# Nanobody edits against a Brachyspira EssD-like protein

The target was a type VII secretion system protein EssD-like domain-containing protein from Brachyspira, possibly represented by a single domain.

Target sequence: MKKYIFYLMSIFFLLSCKTSMVYNIKGNDDRSHFVKIDRVEYLKPNIKYNIDGTEYNTDTLSRIYKVTRKNSLILSNAKRNNYAQKKIVELYGIKGCDHGGHIIGRQFGGSPNIDNLIPINKSLNIGEMRKTEMEWRDNLNEGNEIKDIIINIEYIYTNMRPNIIKINYTVEKYNTNYKVIKIFTNIAETNN

Starting nanobody (VHH), numbered sequentially along the chain: QVQLQESGGGLVQAGGSLRLSCAVSGSTSNILKMGWYRQAPGKQREFVASINFNGYITYRDSVKGRFTISRDNAKNTVYLQMNSLKPEDTAVYYCNARLQSSDVDEPGGRYWGQGTQVTVSS

Predicted complex (target, then binder):
């Protein structure tokens, strides 16, 4: 009797915990992964969305916590969206200290919208993050590939500003490959 | 399955030109990029040029300005126009296609042609 009740409770728990909505975004007019509150767009919580071969995951607080891309990055001539970059800092960053940083850079065809933006410390953004993107670009320009990308974004408790950014990827040459792991602390600077 | 067939190689004097072609057959809807590599005797295969599905073009520095890659999507054919050829361009030229990885059961892949010889005499 108790064994069957425990078994039924376990099945119910598994079923109730395991589903996230998945959105395959089709062009700039597809806004289905957003919700509007007072005319402002926010990412939906607990979703997965795919943009041009890149998969993004949001947690229960609508924070982007994991971004994956199986296929190689592709160089692009896409332009930035200054409004969205300012908006993400206003929402979740430290004004004057952070940049609106792209998770997948615009030179690699990453989305210009808040669905691909996080607040990043200015020095990290123009320093080690830029250096990493330059390494990617240099490899792509040599005919190599940057693939199997996993970006984990970690937060402290309910803080909406990223604390740690972990980047894993594979550099594939025509006959060899190797994995790279980079870990960055997104230092929260204080205005004095 | 994708198959690649190169043509247009041959013997040419320094300063001359050749146009290589790569015809693609089979399932082509998932091609991420196409390009050319070359391999001289005793050396590693090296990148020459590529064109991706959004039209972005990349060249090896030593061929930039002399070589032009182009694509005819209607014919599923990629071309390499080689001008101002030098003896150091002598190699077997290989066409390459990178296919997009999809679900678990359909891994992407890198597909190669058999190669076409280009010989540039001094």
């Amino acid at each position: 009797m108790k064994k069957y009740i425990f078994y039924l409770m376990s099945i119910f728990f598994l079923l109730s915990c395991k589903t996230s909505m998945v959105y395959n975004i089709k062009g700039n007019d597809d806004r289905s992964h957003f919700v509007k509150i007072d005319r402002v767009e926010y990412l939906k919580p607990n979703i997965k969305y795919n943009i041009d071969g890149t998969e993004y995951n949001t947690d229960t607080l609508s924070r982007i916590y994991k971004v994956t891309r199986k296929n190689s990055l592709i160089l692009s001539n896409a332009k930035r969206n200054n409004y969205a970059q300012k908006k993400i800092v206003e929402l979740y960053g430290i004004k004057g200290c952070d940049h609106g940083g792209h998770i997948i850079g615009r030179q690699f065809g990453g989305s210009p919208n808040i669905d691909n933006l996080i607040p990043i410390n200015k020095s990290l953004n123009i320093g080690e993050m830029r250096k990493t993107e330059m390494e990617w670009r240099d490899n792509l320009n040599e005919g190599n590939e940057i693939k199997d990308i996993i970006i984990n974004i970690e937060y402290i408790y309910t803080n909406m500003r990223p604390n740690i950014i972990k980047i894993n990827y594979t550099v594939e040459k025509y006959n060899t490959n190797y994995k790279v792991i980079k870990i960055f602390t997104n230092i929260a600077e204080t205005n004095n | 399955q994708v198959q690649l067939q190169e043509s247009g190689g041959g013997l040419v004097q320094a300063g001359g030109s050749l146009r290589l072609s790569c015809a693609v057959s089979g399932s082509t809807s998932n091609i991420l990029k196409m390009g050319w590599y070359r391999q001289a005797p005793g050396k590693q295969r090296e990148f020459v040029a590529s064109i991706n599905f959004n039209g972005y073009i990349t060249y090896r520095d030593s061929v930039k300005g002399r070589f032009t890659i182009s694509r005819d999507n209607a014919k599923n054919t990629v071309y390499l126009q080689m001008n101002s050829l030098k003896p150091e361009d002598t190699a077997v030229y290989y066409c390459n296609a990178r296919l997009q990885s999809s679900d678990v059961d359909e891994p992407g892949g890198r597909y190669w042609g058999q190669g076409t010889q280009v010989t540039v005499s001094s």

All structures and effects described here were computed from predictions of the interface, and none was measured.

## CDR3 and the tip of CDR2

Step 1 combined N54S and R98K, which together were predicted to diminish binding. In CDR3 of the starting design, Arg98 formed salt bridges with the target's Glu145 and Glu172, close to the like charge of its Lys147. Asn54, in CDR2, only grazed target residues Ile74, Leu75 and Ser76. The variant could not be placed reliably on the target. Lysine keeps the charge but may span two carboxylates less well than arginine, although neither edit was tested alone. The starting design remained the incumbent, the best design so far.

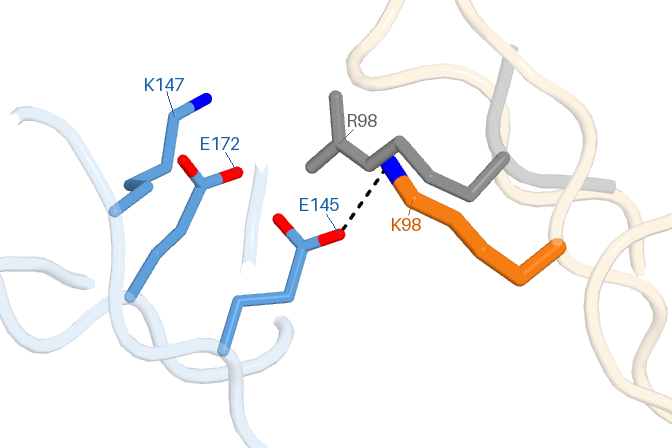
R98K beside target Glu145, Lys147 and Glu172, with the old side chain in gray, the new one in orange and target residues in blue. The close-ups each come from a single predicted structure, whose polar contacts are dashed; the text counts only contacts that most of the models share.

In step 2, S101Y was predicted to be deleterious. Ser101 of CDR3 had rested against the target's Lys70 and made a backbone hydrogen bond to its Asn71. With tyrosine, no dependable binding mode emerged. A bulky ring may be hard to accommodate where the two backbones run so close, and serine was retained.

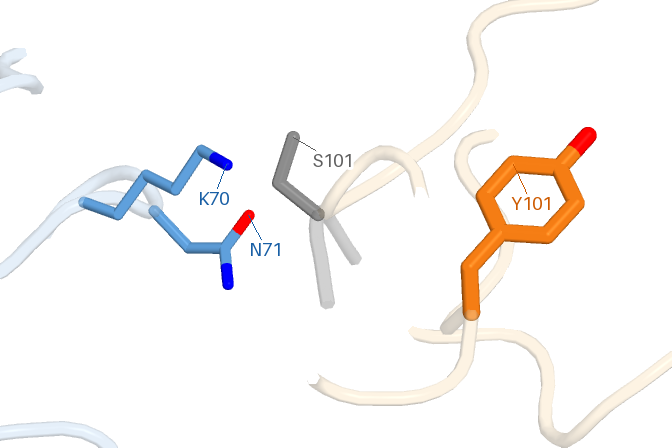
S101Y near target Lys70 and Asn71, with the variant laid onto the earlier design's pose.

Step 3 introduced N54D, and this variant was predicted to bind worse than the incumbent. Asn54 had only a marginal contact with the target loop from Ile74 to Ser76, yet the aspartate variant's position on the target was uncertain. Aspartate has nearly the same shape but adds a negative charge and cannot donate a side-chain hydrogen bond. Either difference might matter, but the sparse contacts did not settle it.

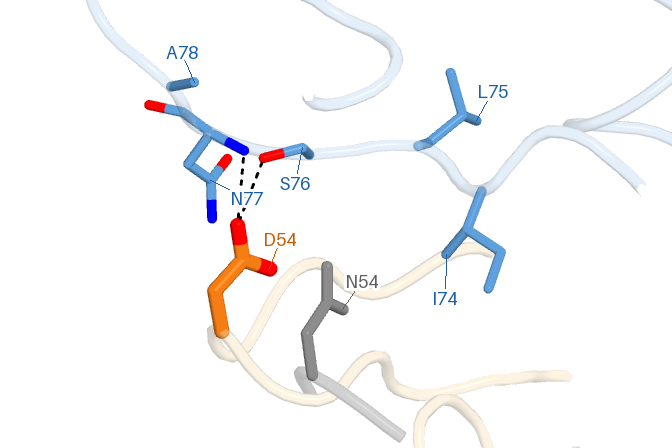
N54D beside the target loop from Ile74 to Ala78.

## CDR2 and the acidic patch

The edit in step 4, T58I, was predicted to boost binding. Thr58 of CDR2 had packed against the target's helical Asn141. Isoleucine kept that contact and also reached target Leu75. Both side chains are β-branched, but isoleucine is longer and wholly nonpolar, which plausibly suited the neighboring leucine. This design became the incumbent.

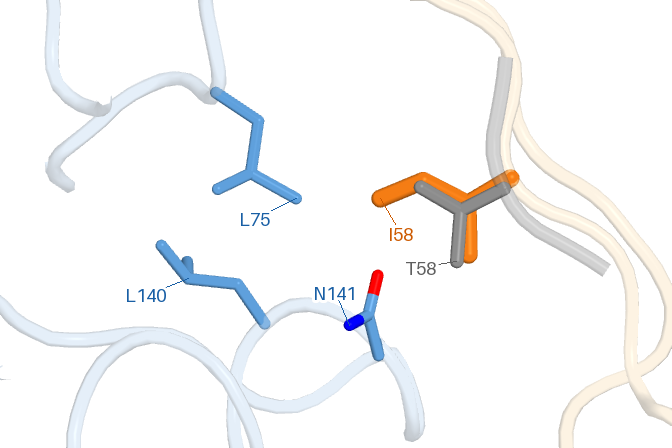
T58I among target Leu75, Leu140 and Asn141.

R110I, in step 5, was predicted to diminish binding sharply. Like Arg98, the nanobody's Arg110 in CDR3 paired with both Glu145 and Glu172, which form an acidic patch on the target. Isoleucine can offer these carboxylates neither charge nor hydrogen bonds, and the model found no convincing arrangement of the complex. Loss of the salt bridges was the likely cause, and the edit was dropped.

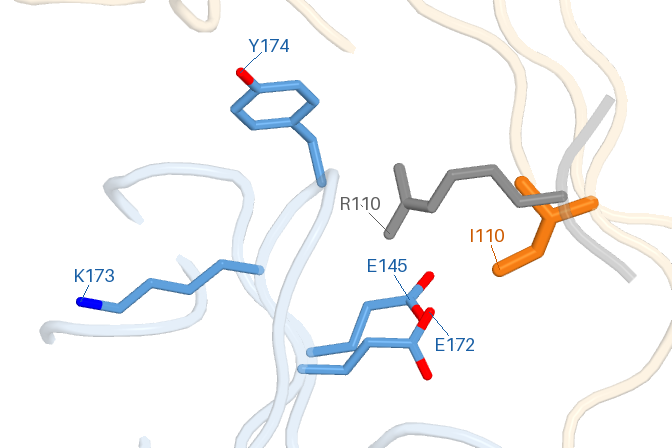
R110I near target Glu145, Glu172 and Tyr174, with the variant laid onto the earlier design's pose.

Step 6 tested Y56M, which was predicted to be strongly deleterious. Tyr56 of CDR2 had lain across target Leu75, Ser76 and Asn77, whereas the methionine variant could not be positioned with confidence. Methionine is hydrophobic but narrow and flexible, so it may have been a poor substitute for a broad ring covering three consecutive residues.

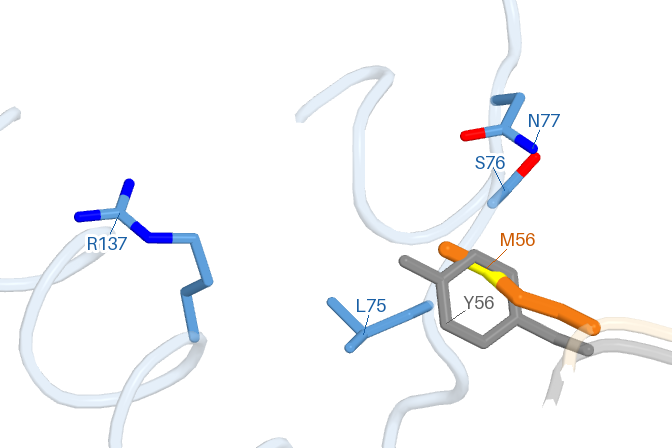
Y56M beside target Leu75, Ser76, Asn77 and Arg137.

With N52Y in step 7, the nanobody was predicted to bind much better. This CDR2 position packed against the target's Ile74 both before and after the edit. Two hydrogen bonds appeared elsewhere, from the nanobody's Lys33 to the backbone of target Gly143 and from its Ser101 to target Asn71. The longer side chain may have fitted Ile74 better and helped seat the neighboring loops. The new incumbent carried T58I and N52Y.

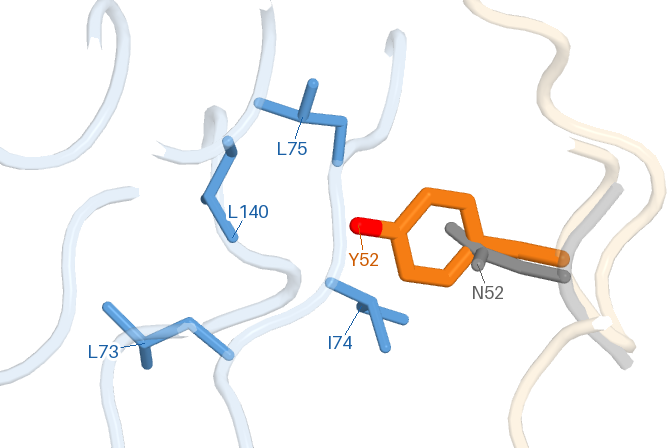
N52Y among target Leu73, Ile74, Leu75 and Leu140.

## Around target Asn71 and Ile74

Step 8 paired L32E with Y52H, and the combination was predicted to diminish binding greatly. Leu32 of CDR1 had brushed target Ser72 and Ile74, and glutamate stayed similarly peripheral while also grazing Asn71. His52 still packed against Ile74. However, the nanobody lost the hydrogen bonds from Lys33 and Asn54 to the backbones of target Gly143 and Leu75, respectively, and Tyr56 no longer packed against target Ser76. The fit appeared to loosen in several places, but this step alone could not apportion the effect.

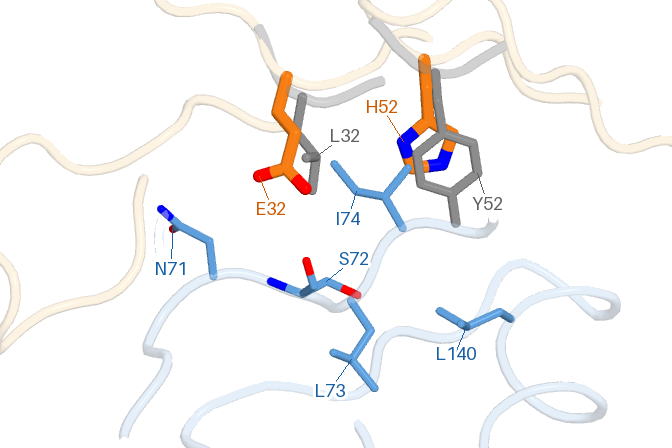
L32E and Y52H near target Asn71 to Ile74 and Leu140.

For Q100K in step 9, the predicted effect was neutral. Gln100 of CDR3 had packed against target Asn71, which lysine touched only lightly. The hydrogen bonds from the nanobody's Asn54 to target Leu75 and from its Ser101 to target Asn71 disappeared, suggesting that neither was essential. The incumbent was unchanged.

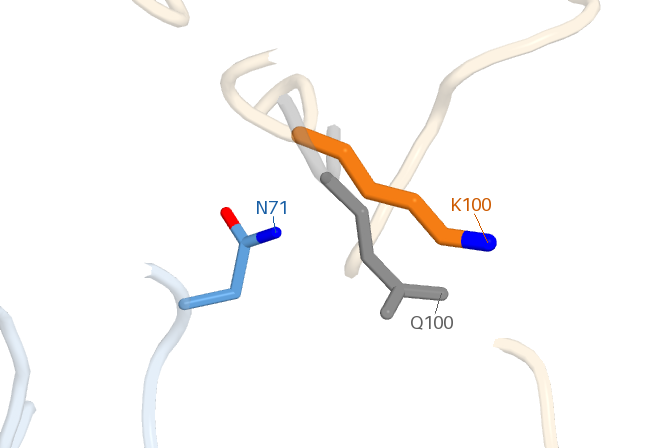
Q100K beside target Asn71.

F53I, in step 10, also left predicted binding about the same. Phe53 of CDR2 had packed against target Ile74, and the smaller isoleucine scarcely reached it. The nanobody's Leu32 and Asn54 moved into contact with Ile74, and Leu32 also with Ser72, while Ser101 lost a hydrogen bond to target Asn71. These neighbors may have compensated for the missing ring. The edit was not carried forward.

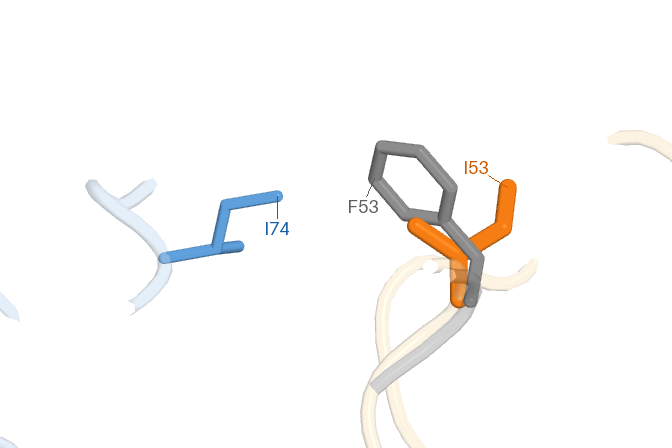
F53I beside target Ile74.

## The acidic patch and target Leu75 to Asn77

Step 11 introduced R110N, and the variant was predicted to bind far worse. The salt bridges from Arg110 to target Glu145 and Glu172 were gone, and asparagine made only a glancing contact with target Tyr174. New packing of the nanobody's Leu32 against target Ile74 did not make up the difference. With both a nonpolar and a neutral polar replacement disfavored, this position appeared to need arginine's charge, its reach or both.

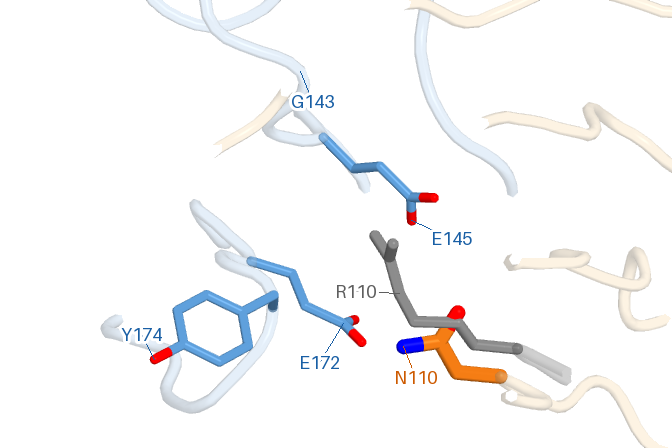
R110N near target Gly143, Glu145, Glu172 and Tyr174.

In step 12, Y56P and Y59I together were predicted to be highly deleterious. Of the three target residues covered by Tyr56, proline retained only Leu75. Tyr59, also in CDR2, had a faint contact with target Asn141, and isoleucine had no consistent partner. The nanobody's Ser101 also lost a hydrogen bond to target Asn71. More contact was lost at position 56, but the pair by itself could not show which edit was responsible.

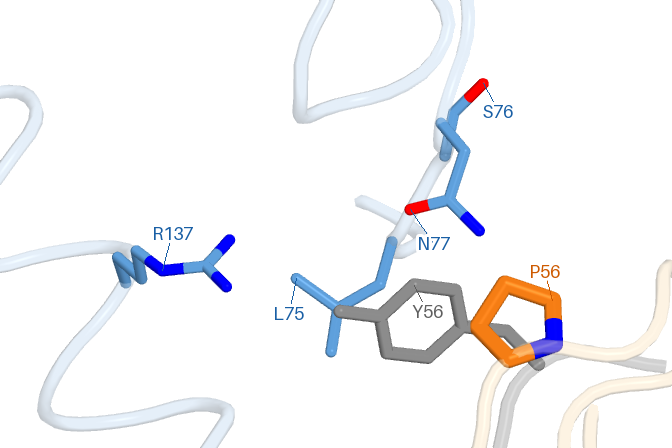
Y56P beside target Leu75, Ser76, Asn77 and Arg137.

K33V, the edit in step 13, was predicted to diminish binding severely. Lys33 of CDR1 had packed against and formed a salt bridge with target Glu145, and it donated a hydrogen bond to the backbone of target Gly143. Short, uncharged valine can make neither polar interaction, and no reliable complex was obtained. The result suggested that the acidic patch needed this lysine even with both CDR3 arginines present.

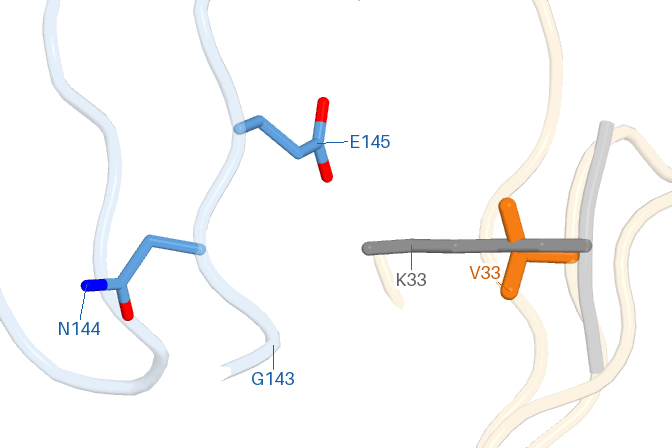
K33V beside target Gly143, Asn144 and Glu145.

## CDR2 against target Ile74 and Leu75

Step 14 tested Y52H alone, which was predicted to bind worse than the incumbent. Histidine kept the contact with target Ile74, while the nanobody's Ser101 lost a hydrogen bond to target Asn71. The compact ring may have fitted less well than tyrosine, though the contacts showed little difference. The predicted decline was smaller than in step 8, implying that L32E had added to that loss, perhaps by placing a charge near the nonpolar Ile74.

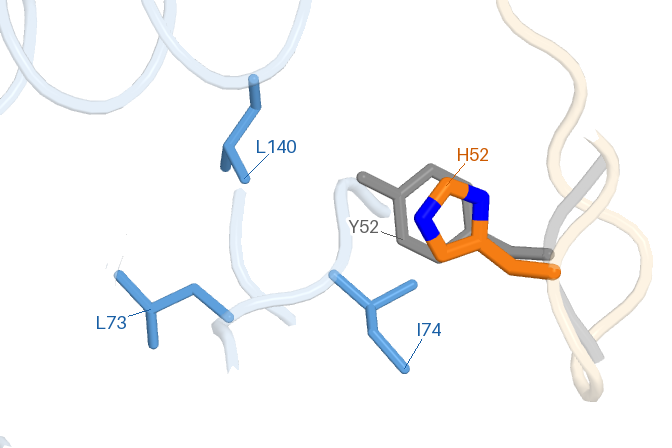
Y52H among target Leu73, Ile74 and Leu140.

Y52V and I58N were combined in step 15 and were predicted to diminish binding substantially. In the incumbent, Tyr52 packed against target Ile74, and Ile58 against target Leu75 and Asn141. The double variant had no well-defined position on the target. Both edits removed nonpolar surface facing the same target loop, so either or both could have contributed.

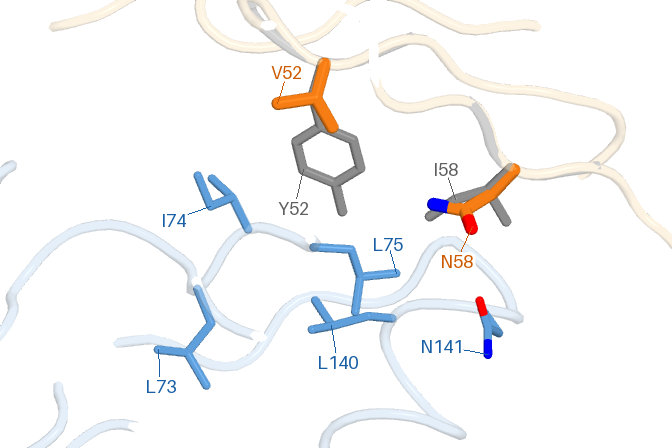
Y52V and I58N near target Ile74, Leu75, Leu140 and Asn141, with the variant laid onto the earlier design's pose.

In step 16, Y56P on its own was predicted to be strongly deleterious. Proline again touched target Leu75 but gave up Ser76 and Asn77, and its constrained backbone may also have distorted CDR2. This edit was therefore sufficient for a large loss like that in step 12, leaving the effect of Y59I unresolved. Together with Y56M, it pointed to a need for tyrosine's broad ring.

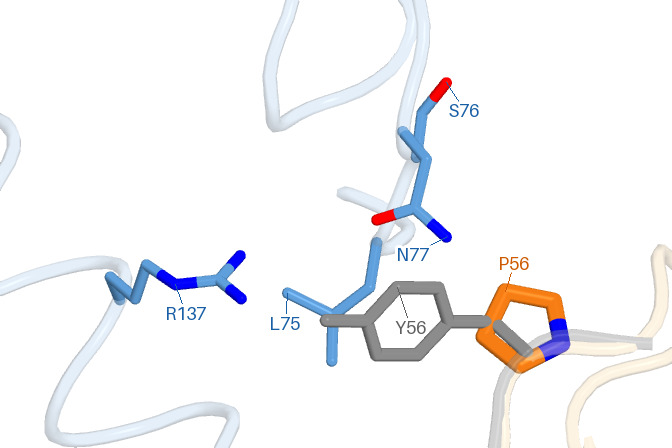
Y56P alone, near target Leu75, Ser76, Asn77 and Arg137.

The single edit Y52V, in step 17, was predicted to diminish binding. Valine still packed against target Ile74, as the nanobody's Leu32 now did, and the backbone of its Asp103 gained a hydrogen bond to target Lys70. However, hydrogen bonds from its Lys33, Asn54 and Ser101 to target Gly143, Leu75 and Asn71, respectively, were lost. A short hydrophobic side chain was apparently not enough. The larger loss in step 15 indicated an additional cost from I58N, consistent with a nonpolar preference at position 58.

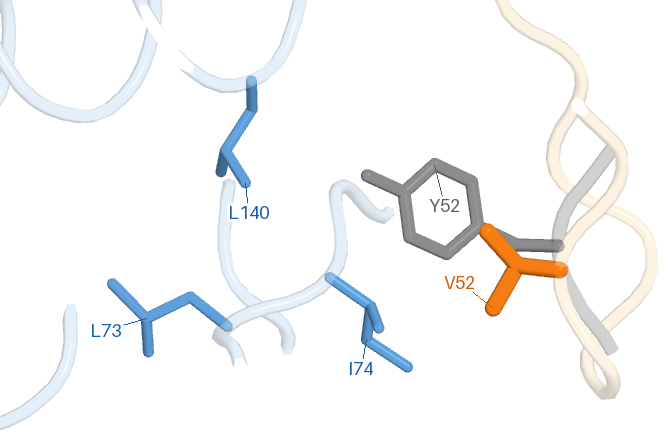
Y52V among target Leu73, Ile74 and Leu140.

Step 18 combined Y52Q with Q100K, and the pair was predicted to be beneficial. Gln52 kept the packing against target Ile74 and added a hydrogen bond to the backbone of target Leu75. Lys100 packed against target Asn71, as glutamine had. The nanobody lost the bond from Lys33 to target Gly143 and one from Ser101 to target Asn71. Because Q100K alone had been neutral in step 9, the predicted gain could be traced to Gln52, at least alongside Lys100. Glutamine's extra methylene may let its amide reach a backbone that the original asparagine did not. Both edits were kept.

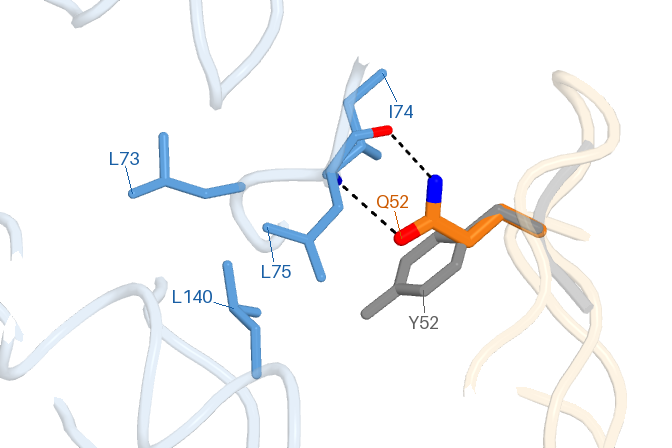
Y52Q among target Leu73, Ile74, Leu75 and Leu140.

## The resulting interface

The design from step 18 was the best overall, differing from the start by N52Q, T58I and Q100K. It was predicted to bind far better than the starting nanobody, and its interface was modelled with confidence.

Final nanobody: QVQLQESGGGLVQAGGSLRLSCAVSGSTSNILKMGWYRQAPGKQREFVASIQFNGYIIYRDSVKGRFTISRDNAKNTVYLQMNSLKPEDTAVYYCNARLKSSDVDEPGGRYWGQGTQVTVSS

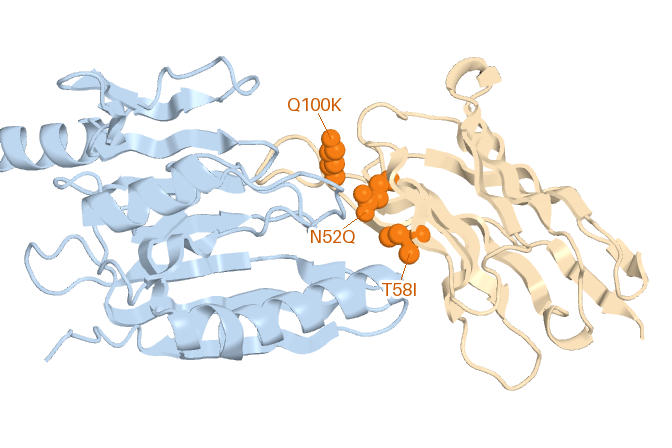
The final complex, with the target in pale blue, the nanobody in pale orange and the side chains that differ from the start as orange spheres.

The predictions favored long, positively charged side chains facing target Glu145 and Glu172. The nanobody's Lys33 and Arg110 were each sensitive to uncharged replacement. Arg98 bridged the same patch, but was never varied alone. Framework residues Tyr37, Arg45, Phe47 and Trp112 contacted target Glu142, Gly143 and Tyr174, and their importance went untested.

The predicted gains came from CDR2, facing the target loop from Ile74 to Asn77. The favored arrangement had a broad aromatic ring at nanobody position 56 and a nonpolar isoleucine at 58. At 52, it had a side chain long enough to pack against Ile74 and, ideally, hydrogen-bond to the Leu75 backbone, with glutamine ahead of tyrosine and both ahead of asparagine, histidine and valine. Asparagine was preferred at 54 and a small serine at 101, whereas positions 53 and 100 tolerated isoleucine and lysine, respectively.

The predictions argued against removing positive charge opposite the acidic patch, placing methionine or proline at 56, or adding bulk at 101. They also disfavored aspartate at 54 and, on evidence from paired edits, glutamate at 32 and asparagine at 58.